# Tuning a nanobody against a bacterial methionine sulfoxide reductase

Target, a bacterial peptide-methionine (R)-S-oxide reductase: MFNRKPIGTTASADATGVYCCSSCSAALFEAHTKFDSGTGYPSFWAAMPERVEERLLTTYGQERTQVRCASCGAHLGHRFADERTPSAVRYCIRDDAIHARKPA

Starting nanobody: EVQLVESGGGLVQAGGSLRLSCVASGIGATLINMAWYRQPPGNERDWVATIVGSKIFYADSVKGRFTVSRDNAKNTLYLQMNSLEPEDTATYYCWDHNKKIWGQGTLVTVSS

Predicted complex (target, then binder):
Amino acid sequence: MFNRKPIGTTASADATGVYCCSSCSAALFEAHTKFDSGTGYPSFWAAMPERVEERLLTTYGQERTQVRCASCGAHLGHRFADERTPSAVRYCIRDDAIHARKPA
Amino acid sequence: EVQLVESGGGLVQAGGSLRLSCVASGIGATLINMAWYRQPPGNERDWVATIVGSKIFYADSVKGRFTVSRDNAKNTLYLQMNSLEPEDTATYYCWDHNKKIWGQGTLVTVSS
Repeated sequence: MFNRKPIGTTASADATGVYCCSSCSAALFEAHTKFDSGTGYPSFWAAMPERVEERLLTTYGQERTQVRCASCGAHLGHRFADERTPSAVRYCIRDDAIHARKPA
Repeated sequence: EVQLVESGGGLVQAGGSLRLSCVASGIGATLINMAWYRQPPGNERDWVATIVGSKIFYADSVKGRFTVSRDNAKNTLYLQMNSLEPEDTATYYCWDHNKKIWGQGTLVTVSS
């Protein structure tokens, strides 16, 4: 059973903490931006300001946007268009590239 | 080009209130996906709140005391801060997630 946060509520969600780079521990994604995309990958509709780099790549005629840790350059995953999200994008991140950390 | 300008900061005694404004100007300014961050003296910027469409999220430290609102006719994002504590002392910044730009910040000092 998975429920999306109700639209229009002013109650704060208990979505605190961050997801950090597995290679260098830099904070990358705030927990409140995580959502279930149905892809099997951890998915976020936004990265923390200035914490990721995006590179447009063309491989076999297909354009993909690579997402890398801005601190250490580690490959994290890719960004896709996704009109379901408020930002119209989805960061599809490798499970082994990030780890959760609770707020201090 | 879109620019963000924060205002409304100042000195206030503990228990007091302030309302910050973030005015967006320029072609394409929409305030759809915005956040407030704050930078306490000598520390990194900390997340305070996010507004994305109609959804609003708050950091645990400010829940129940801070309220975000948006006036689209004025292209202005607000942060109402009540029951202020000395630990809320910081420079407050608005961030536009879509444009990936910061405002210049407004200083809030809460005295005990």

The site spans the target's helical H32, strand residues E30 and E54, and loop residues including W45, P49, E50, R51, P86 and S87. Numbering runs sequentially along each chain, with no antibody scheme. All structures here are models, and every effect on binding is predicted from them rather than measured.

At the start, the nanobody's framework residues Y37, W47 and W102 cover target E30, H32, P49 and E50, while its E44 pairs with target R51. In CDR2, T50 and F57 meet target H32, and V52 lies against target W45 and P86. In CDR3, W95 rests on target P49 and K100 pairs with target E54. Substitutions are always in the nanobody, and each variant is built on and compared with the current lead, initially the starting sequence.

## The CDR loops around target W45 and S87

What happens when CDR1 takes I32R and N33D?

Predicted affinity decreases. I32 has no lasting contact and N33 only grazes target S87, while the variant cannot be placed reliably. New charges may suit this uncharged patch poorly, but neither can be blamed individually.

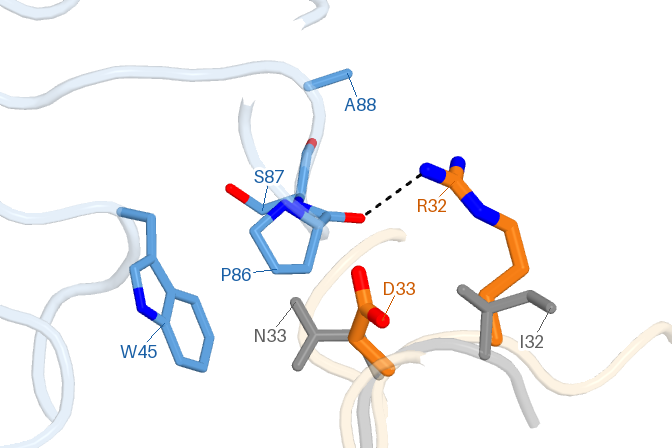
I32R and N33D near target W45, P86 and S87, with old side chains gray, new ones orange and target residues blue. The close-ups each come from a single predicted structure, whose polar contacts are dashed; the text follows the consensus of the predictions, so the two can differ.

How does N33F fare with N98R in CDR3?

The pair gives a large predicted gain and becomes the current lead. F33 packs against target W45 and S87, whereas R98 gives up the asparagine's faint touch on S87. The pose shifts, bringing F57 onto target W45 and costing T50 its packing and hydrogen bond with target H32. A phenyl ring against tryptophan plausibly buries more nonpolar surface than asparagine, though this variant does not separate the substitutions.

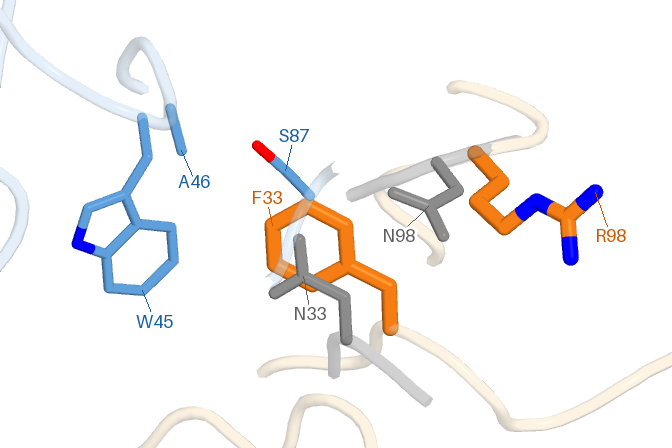
N33F and N98R beside target W45, A46 and S87.

What follows from V52P with W95Q?

A large predicted loss follows, and no dependable pose emerges. In the current lead, V52 sits against target W45 and P86, and W95 against target P49 and E50. Proline may distort CDR2, and glutamine lacks the broad ring that suits a target proline.

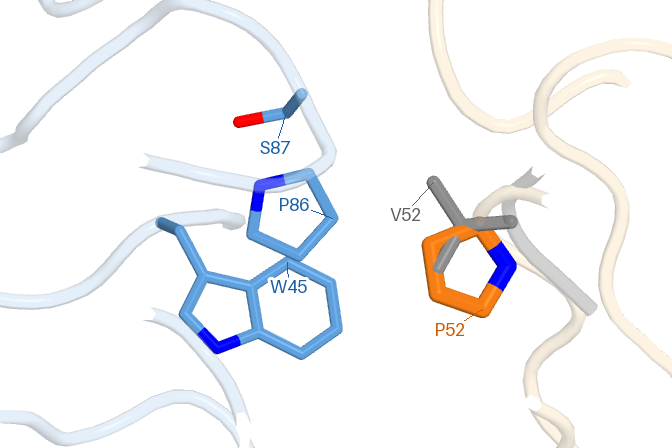
V52P near target W45, P86 and S87, with the variant laid onto the earlier design's pose.

And F33Q, V52S and W95Y together?

They are predicted to be strongly deleterious, again without a trustworthy pose. Two nonpolar partners of target W45 turn polar while the ring over target P49 shrinks, so lost hydrophobic burial is a reasonable guess.

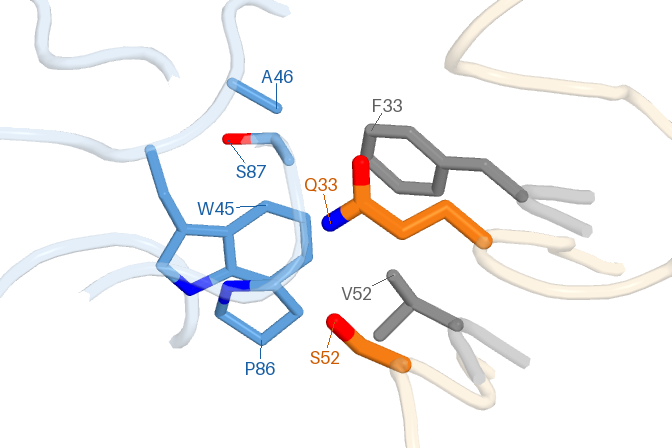
F33Q and V52S by target W45, P86 and S87.

What is the effect of F33M, K55S and F57I?

Predicted affinity falls. In a shifted pose, M33 keeps target W45 and S87 and adds P86, while I57 keeps target H32 but leaves W45. Position 55, previously free, brushes target P6 and T9. T50 regains its hydrogen bond to target H32, but K100 nears the like-charged target R79. That repulsion, or the removal of two rings from W45, may outweigh the additions.

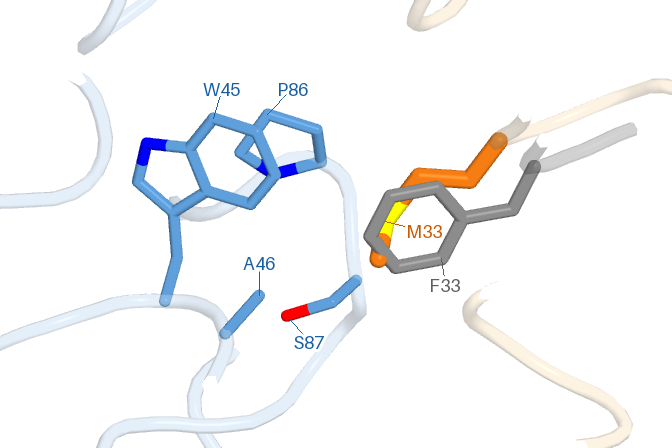
F33M next to target W45, P86 and S87.

Where do F33L, K55R and W95L take the design?

They bring a large predicted loss and leave the pose uncertain. K55 has no stable contact to lose, but the leucines replace rings lying on target W45 and P49. Being hydrophobic may not be enough at one or both positions.

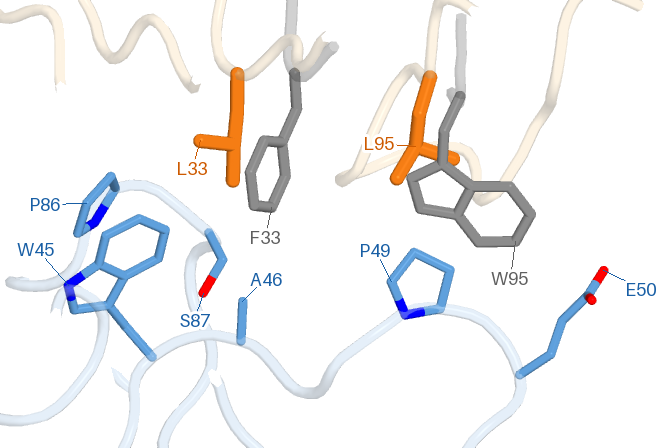
F33L and W95L with target W45, P49, E50 and S87.

## CDR2 and target H32

How do F57I and H97N compare with the current lead?

The result is a predicted loss. F57 bridges target H32 and W45, whereas I57 here reaches only W45. In CDR3, H97 skims target A46 and A47, and N97 only A47. Losing the H32 contact may matter, although the substitutions are not tested apart.

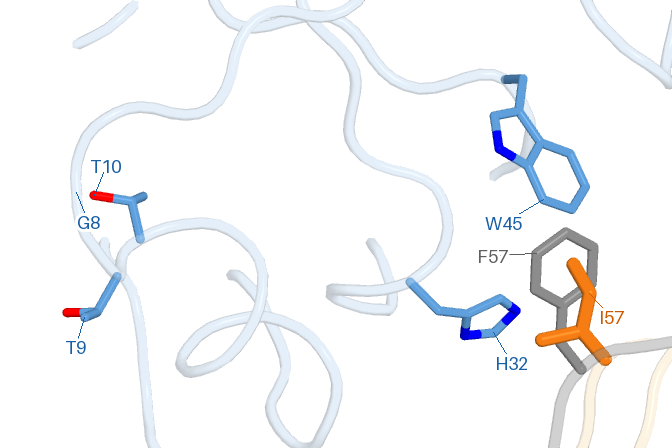
F57I near target T9, H32 and W45.

What about F33L, F57W and K100Y?

This combination is predicted to be deleterious. L33 retains target W45 and S87 and adds P86, and W57 spans target H32 and W45 as phenylalanine does. Position 100 trades a faint touch on target E54 for equally faint ones on R79 and Y91. The pose moves and T50 again hydrogen-bonds to target H32. The contacts offer no clear explanation.

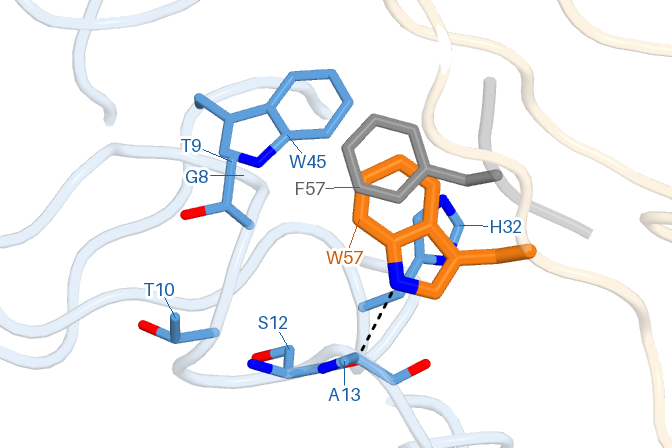
F57W among target T9, T10, H32 and W45.

What do F33I, T50G and F57L do?

Predicted affinity decreases sharply, and the model finds no convincing placement. The rings meeting target W45 and H32 are both removed, along with the threonine that lightly touches each. Too little side chain may remain to fill this region.

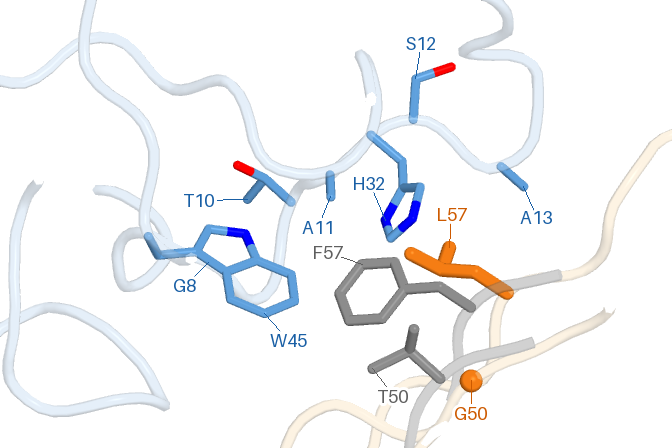
F57L and T50G around target H32 and W45.

## The flanks of CDR1 and CDR2

Does A29S in CDR1 make a difference?

It is predicted to be neutral and is not kept. Neither side chain holds a target contact, so the added hydroxyl presumably has little to do. W102 loses its packing on target E50 at no evident cost.

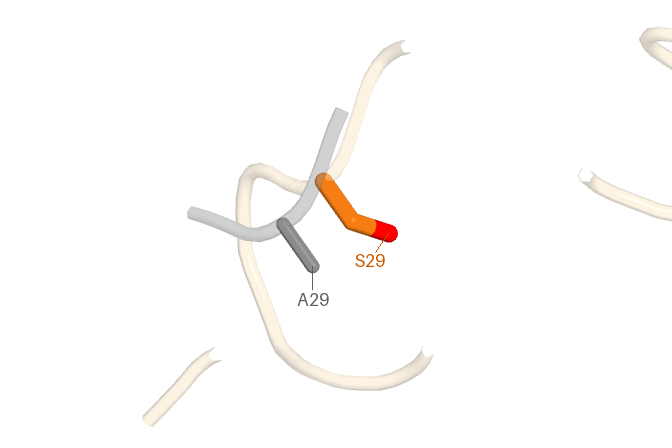
A29S, with no target residue close enough to draw.

What comes of T50V alone?

A predicted loss results. Valine grazes target H32 and W45 just as threonine does, but the neighbours change: V52 leaves target W45, F57 leaves H32 and W102 leaves E50. Replacing a hydroxyl with a methyl apparently unsettles the surrounding packing, despite the similar shape.

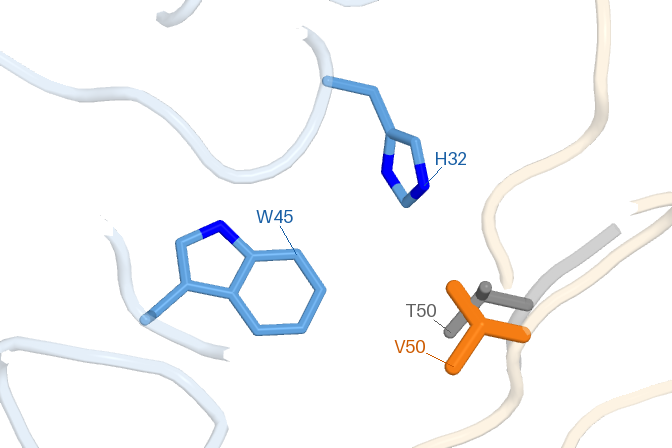
T50V beside target H32 and W45.

How does the design respond to V52T, F57I and H97F?

Predicted affinity goes down. T52 preserves valine's contacts, I57 holds only target H32, and F97 gains packing on target W45 and A46. As the pose shifts, T50 recovers its hydrogen bond to target H32, but F33 slides from target W45 and S87 to P86, and Y37 loses its hydrogen bond to target E30. The new ring may be displacing F33.

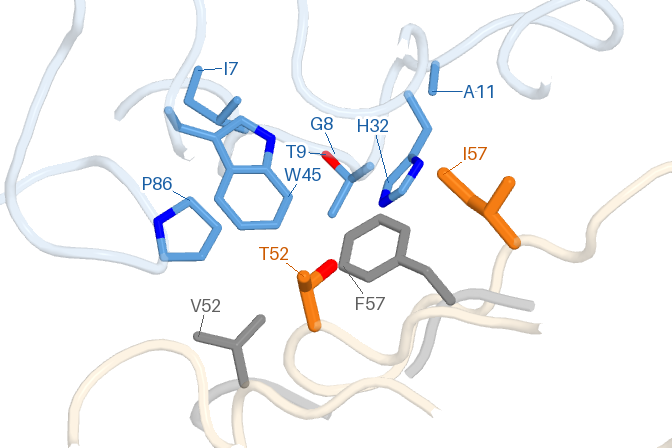
F57I and V52T near target H32, W45 and P86.

What does I32G do by itself?

It is predicted to be beneficial, and the variant becomes the current lead. Neither residue steadily touches the target, so contacts do not explain the gain. Glycine might let CDR1 seat the adjacent F33 more comfortably.

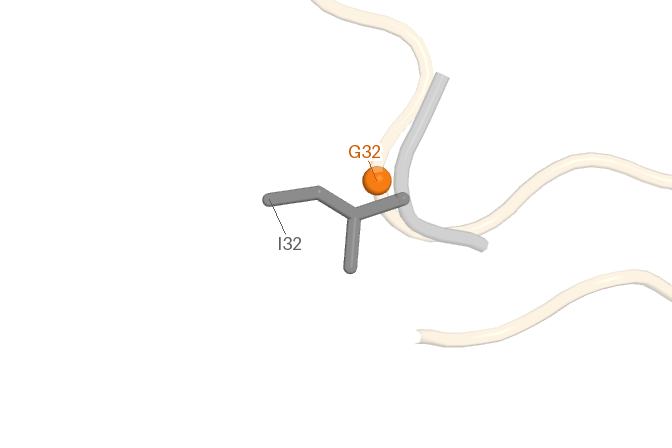
I32G, with no target residue within drawing distance.

## Target W45, P86 and their surroundings

What happens when CDR2 takes K55F, F57V and Y58E?

Predicted affinity increases, and all three are carried forward. In an altered pose, the previously unengaged position 55 packs its new ring against target W45 and P86. V57 keeps target H32 but releases W45, and position 58 stays out of contact. F55 seems to take over the aromatic role at W45, which could make a small residue at 57 affordable, though no substitution is isolated.

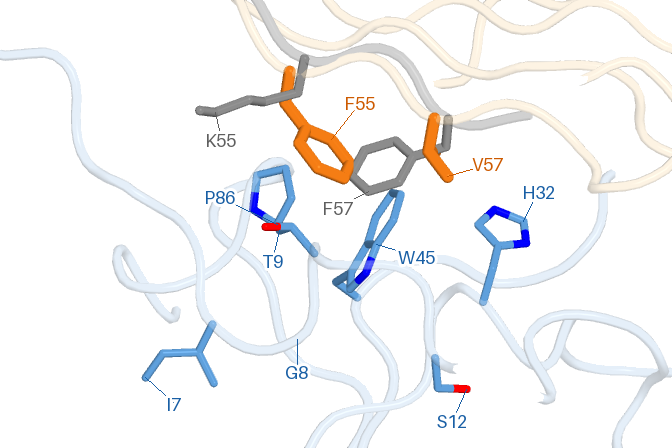
K55F and F57V with target H32, W45 and P86.

What is the outcome of V52M with S54H?

The predicted loss is large. M52 keeps target P86 and extends to S87, and position 54 remains unengaged, but F55 comes off target W45. The longer methionine may crowd that ring out of place.

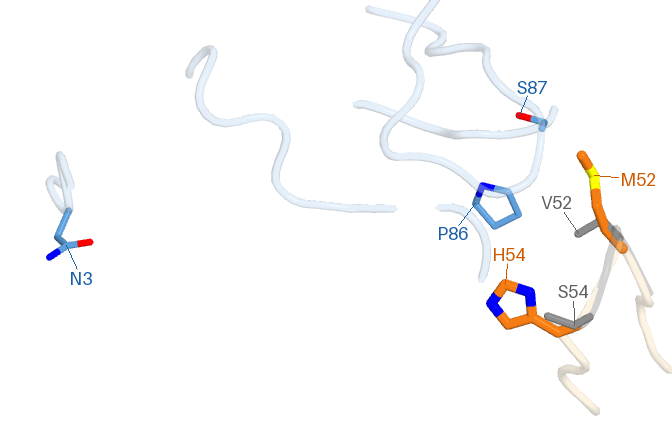
V52M and S54H near target N3, P86 and S87.

How do F33Y, V57T and K100H fare?

They are predicted to be highly deleterious. Y33 keeps target S87 but loses W45, and T57 moves from target H32 to W45. The salt bridge that K100 makes with target E54 in the current lead disappears with the shorter, mostly uncharged histidine. Any of these could contribute.

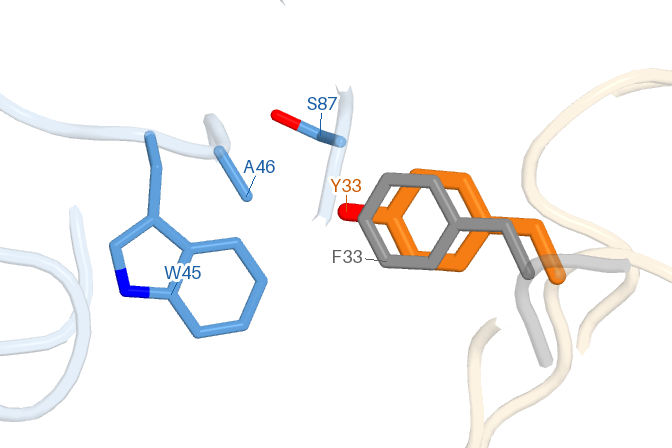
F33Y beside target W45, A46 and S87.

What does R98S change?

Predicted affinity is essentially unchanged, and R98 stays. Arginine only brushes target S87, and serine makes no lasting contact. This suggests that N33F supplies most of the earlier gain shared with N98R.

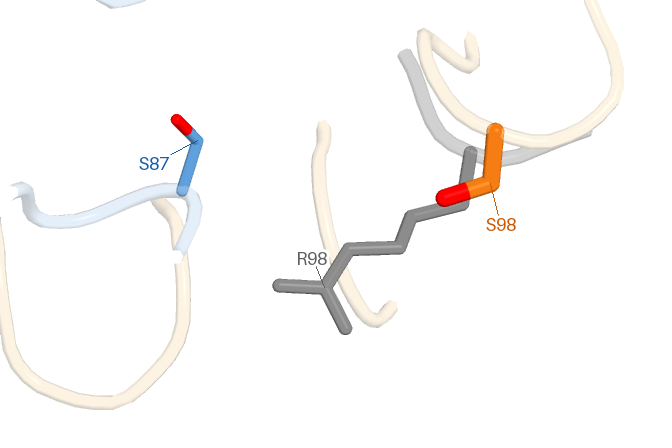
R98S next to target S87.

And G32K with V57Y?

This pair gives a large predicted loss. Position 32 still has no stable contact. Y57 adds target W45 to its H32 contact, while F55 loses W45. The rings may compete for one tryptophan, and giving up the favorable glycine may add to the cost.

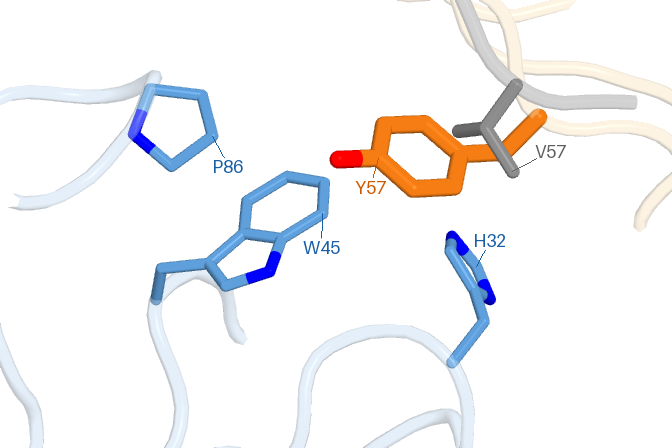
V57Y by target H32, W45 and P86.

What does F33M do alone?

Predicted affinity decreases, although methionine meets the same target residues, W45 and S87. A rigid, flat ring probably fits there better than a flexible chain, a difference that contact partners alone do not reveal.

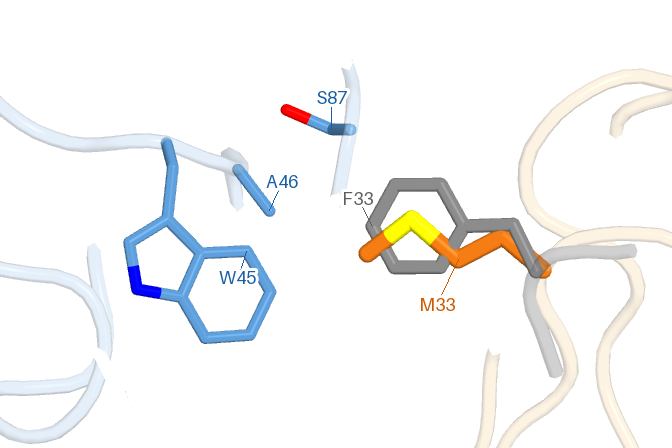
F33M against target W45, A46 and S87.

## The whole interface

The best design carries I32G, N33F, K55F, F57V, Y58E and N98R. It shows a large predicted gain over the start and a confidently modelled interface.

Its sequence: EVQLVESGGGLVQAGGSLRLSCVASGIGATLGFMAWYRQPPGNERDWVATIVGSFIVEADSVKGRFTVSRDNAKNTLYLQMNSLEPEDTATYYCWDHRKKIWGQGTLVTVSS

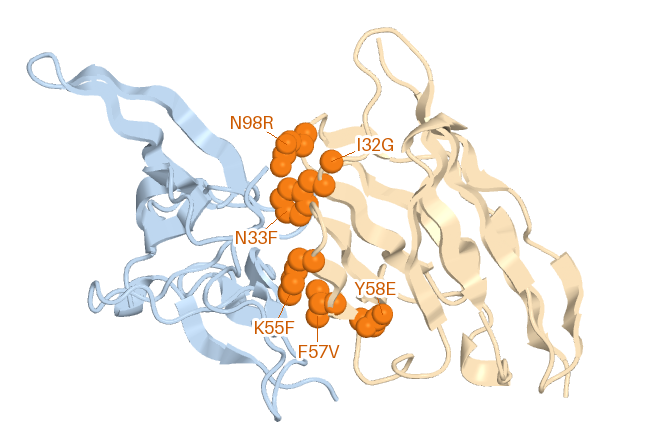
The whole final complex, with the target pale blue, the nanobody pale orange and side chains that differ from the start as orange spheres.

The predictions favor nonpolar packing around target W45 and P86. Phenylalanine at nanobody position 33 covers W45 and S87, another at 55 covers W45 and P86, and compact V52 rests on P86. Threonine suits position 50, and with F55 present, valine at 57 serves target H32. Away from the contacts, glycine is favored at 32, while 29 and 98 tolerate serine.

The rest of the modelled interface relies on original nanobody residues: Y37 hydrogen-bonding to target E30, W47 against target E30 and H32, W95 and W102 over target P49 and E50, and positively charged K100 opposite target E54. Every variant replacing W95 or K100 is a predicted loss, though always with other substitutions present.

The predictions argue against replacing the ring at 33 and against bulk at 52 or 57 that accompanies displacement of F55. Extra contacts are no guarantee: the hydrogen bond from T50 to target H32 returns only in variants with lower predicted affinity. What they favor most is keeping both phenylalanines seated on target W45.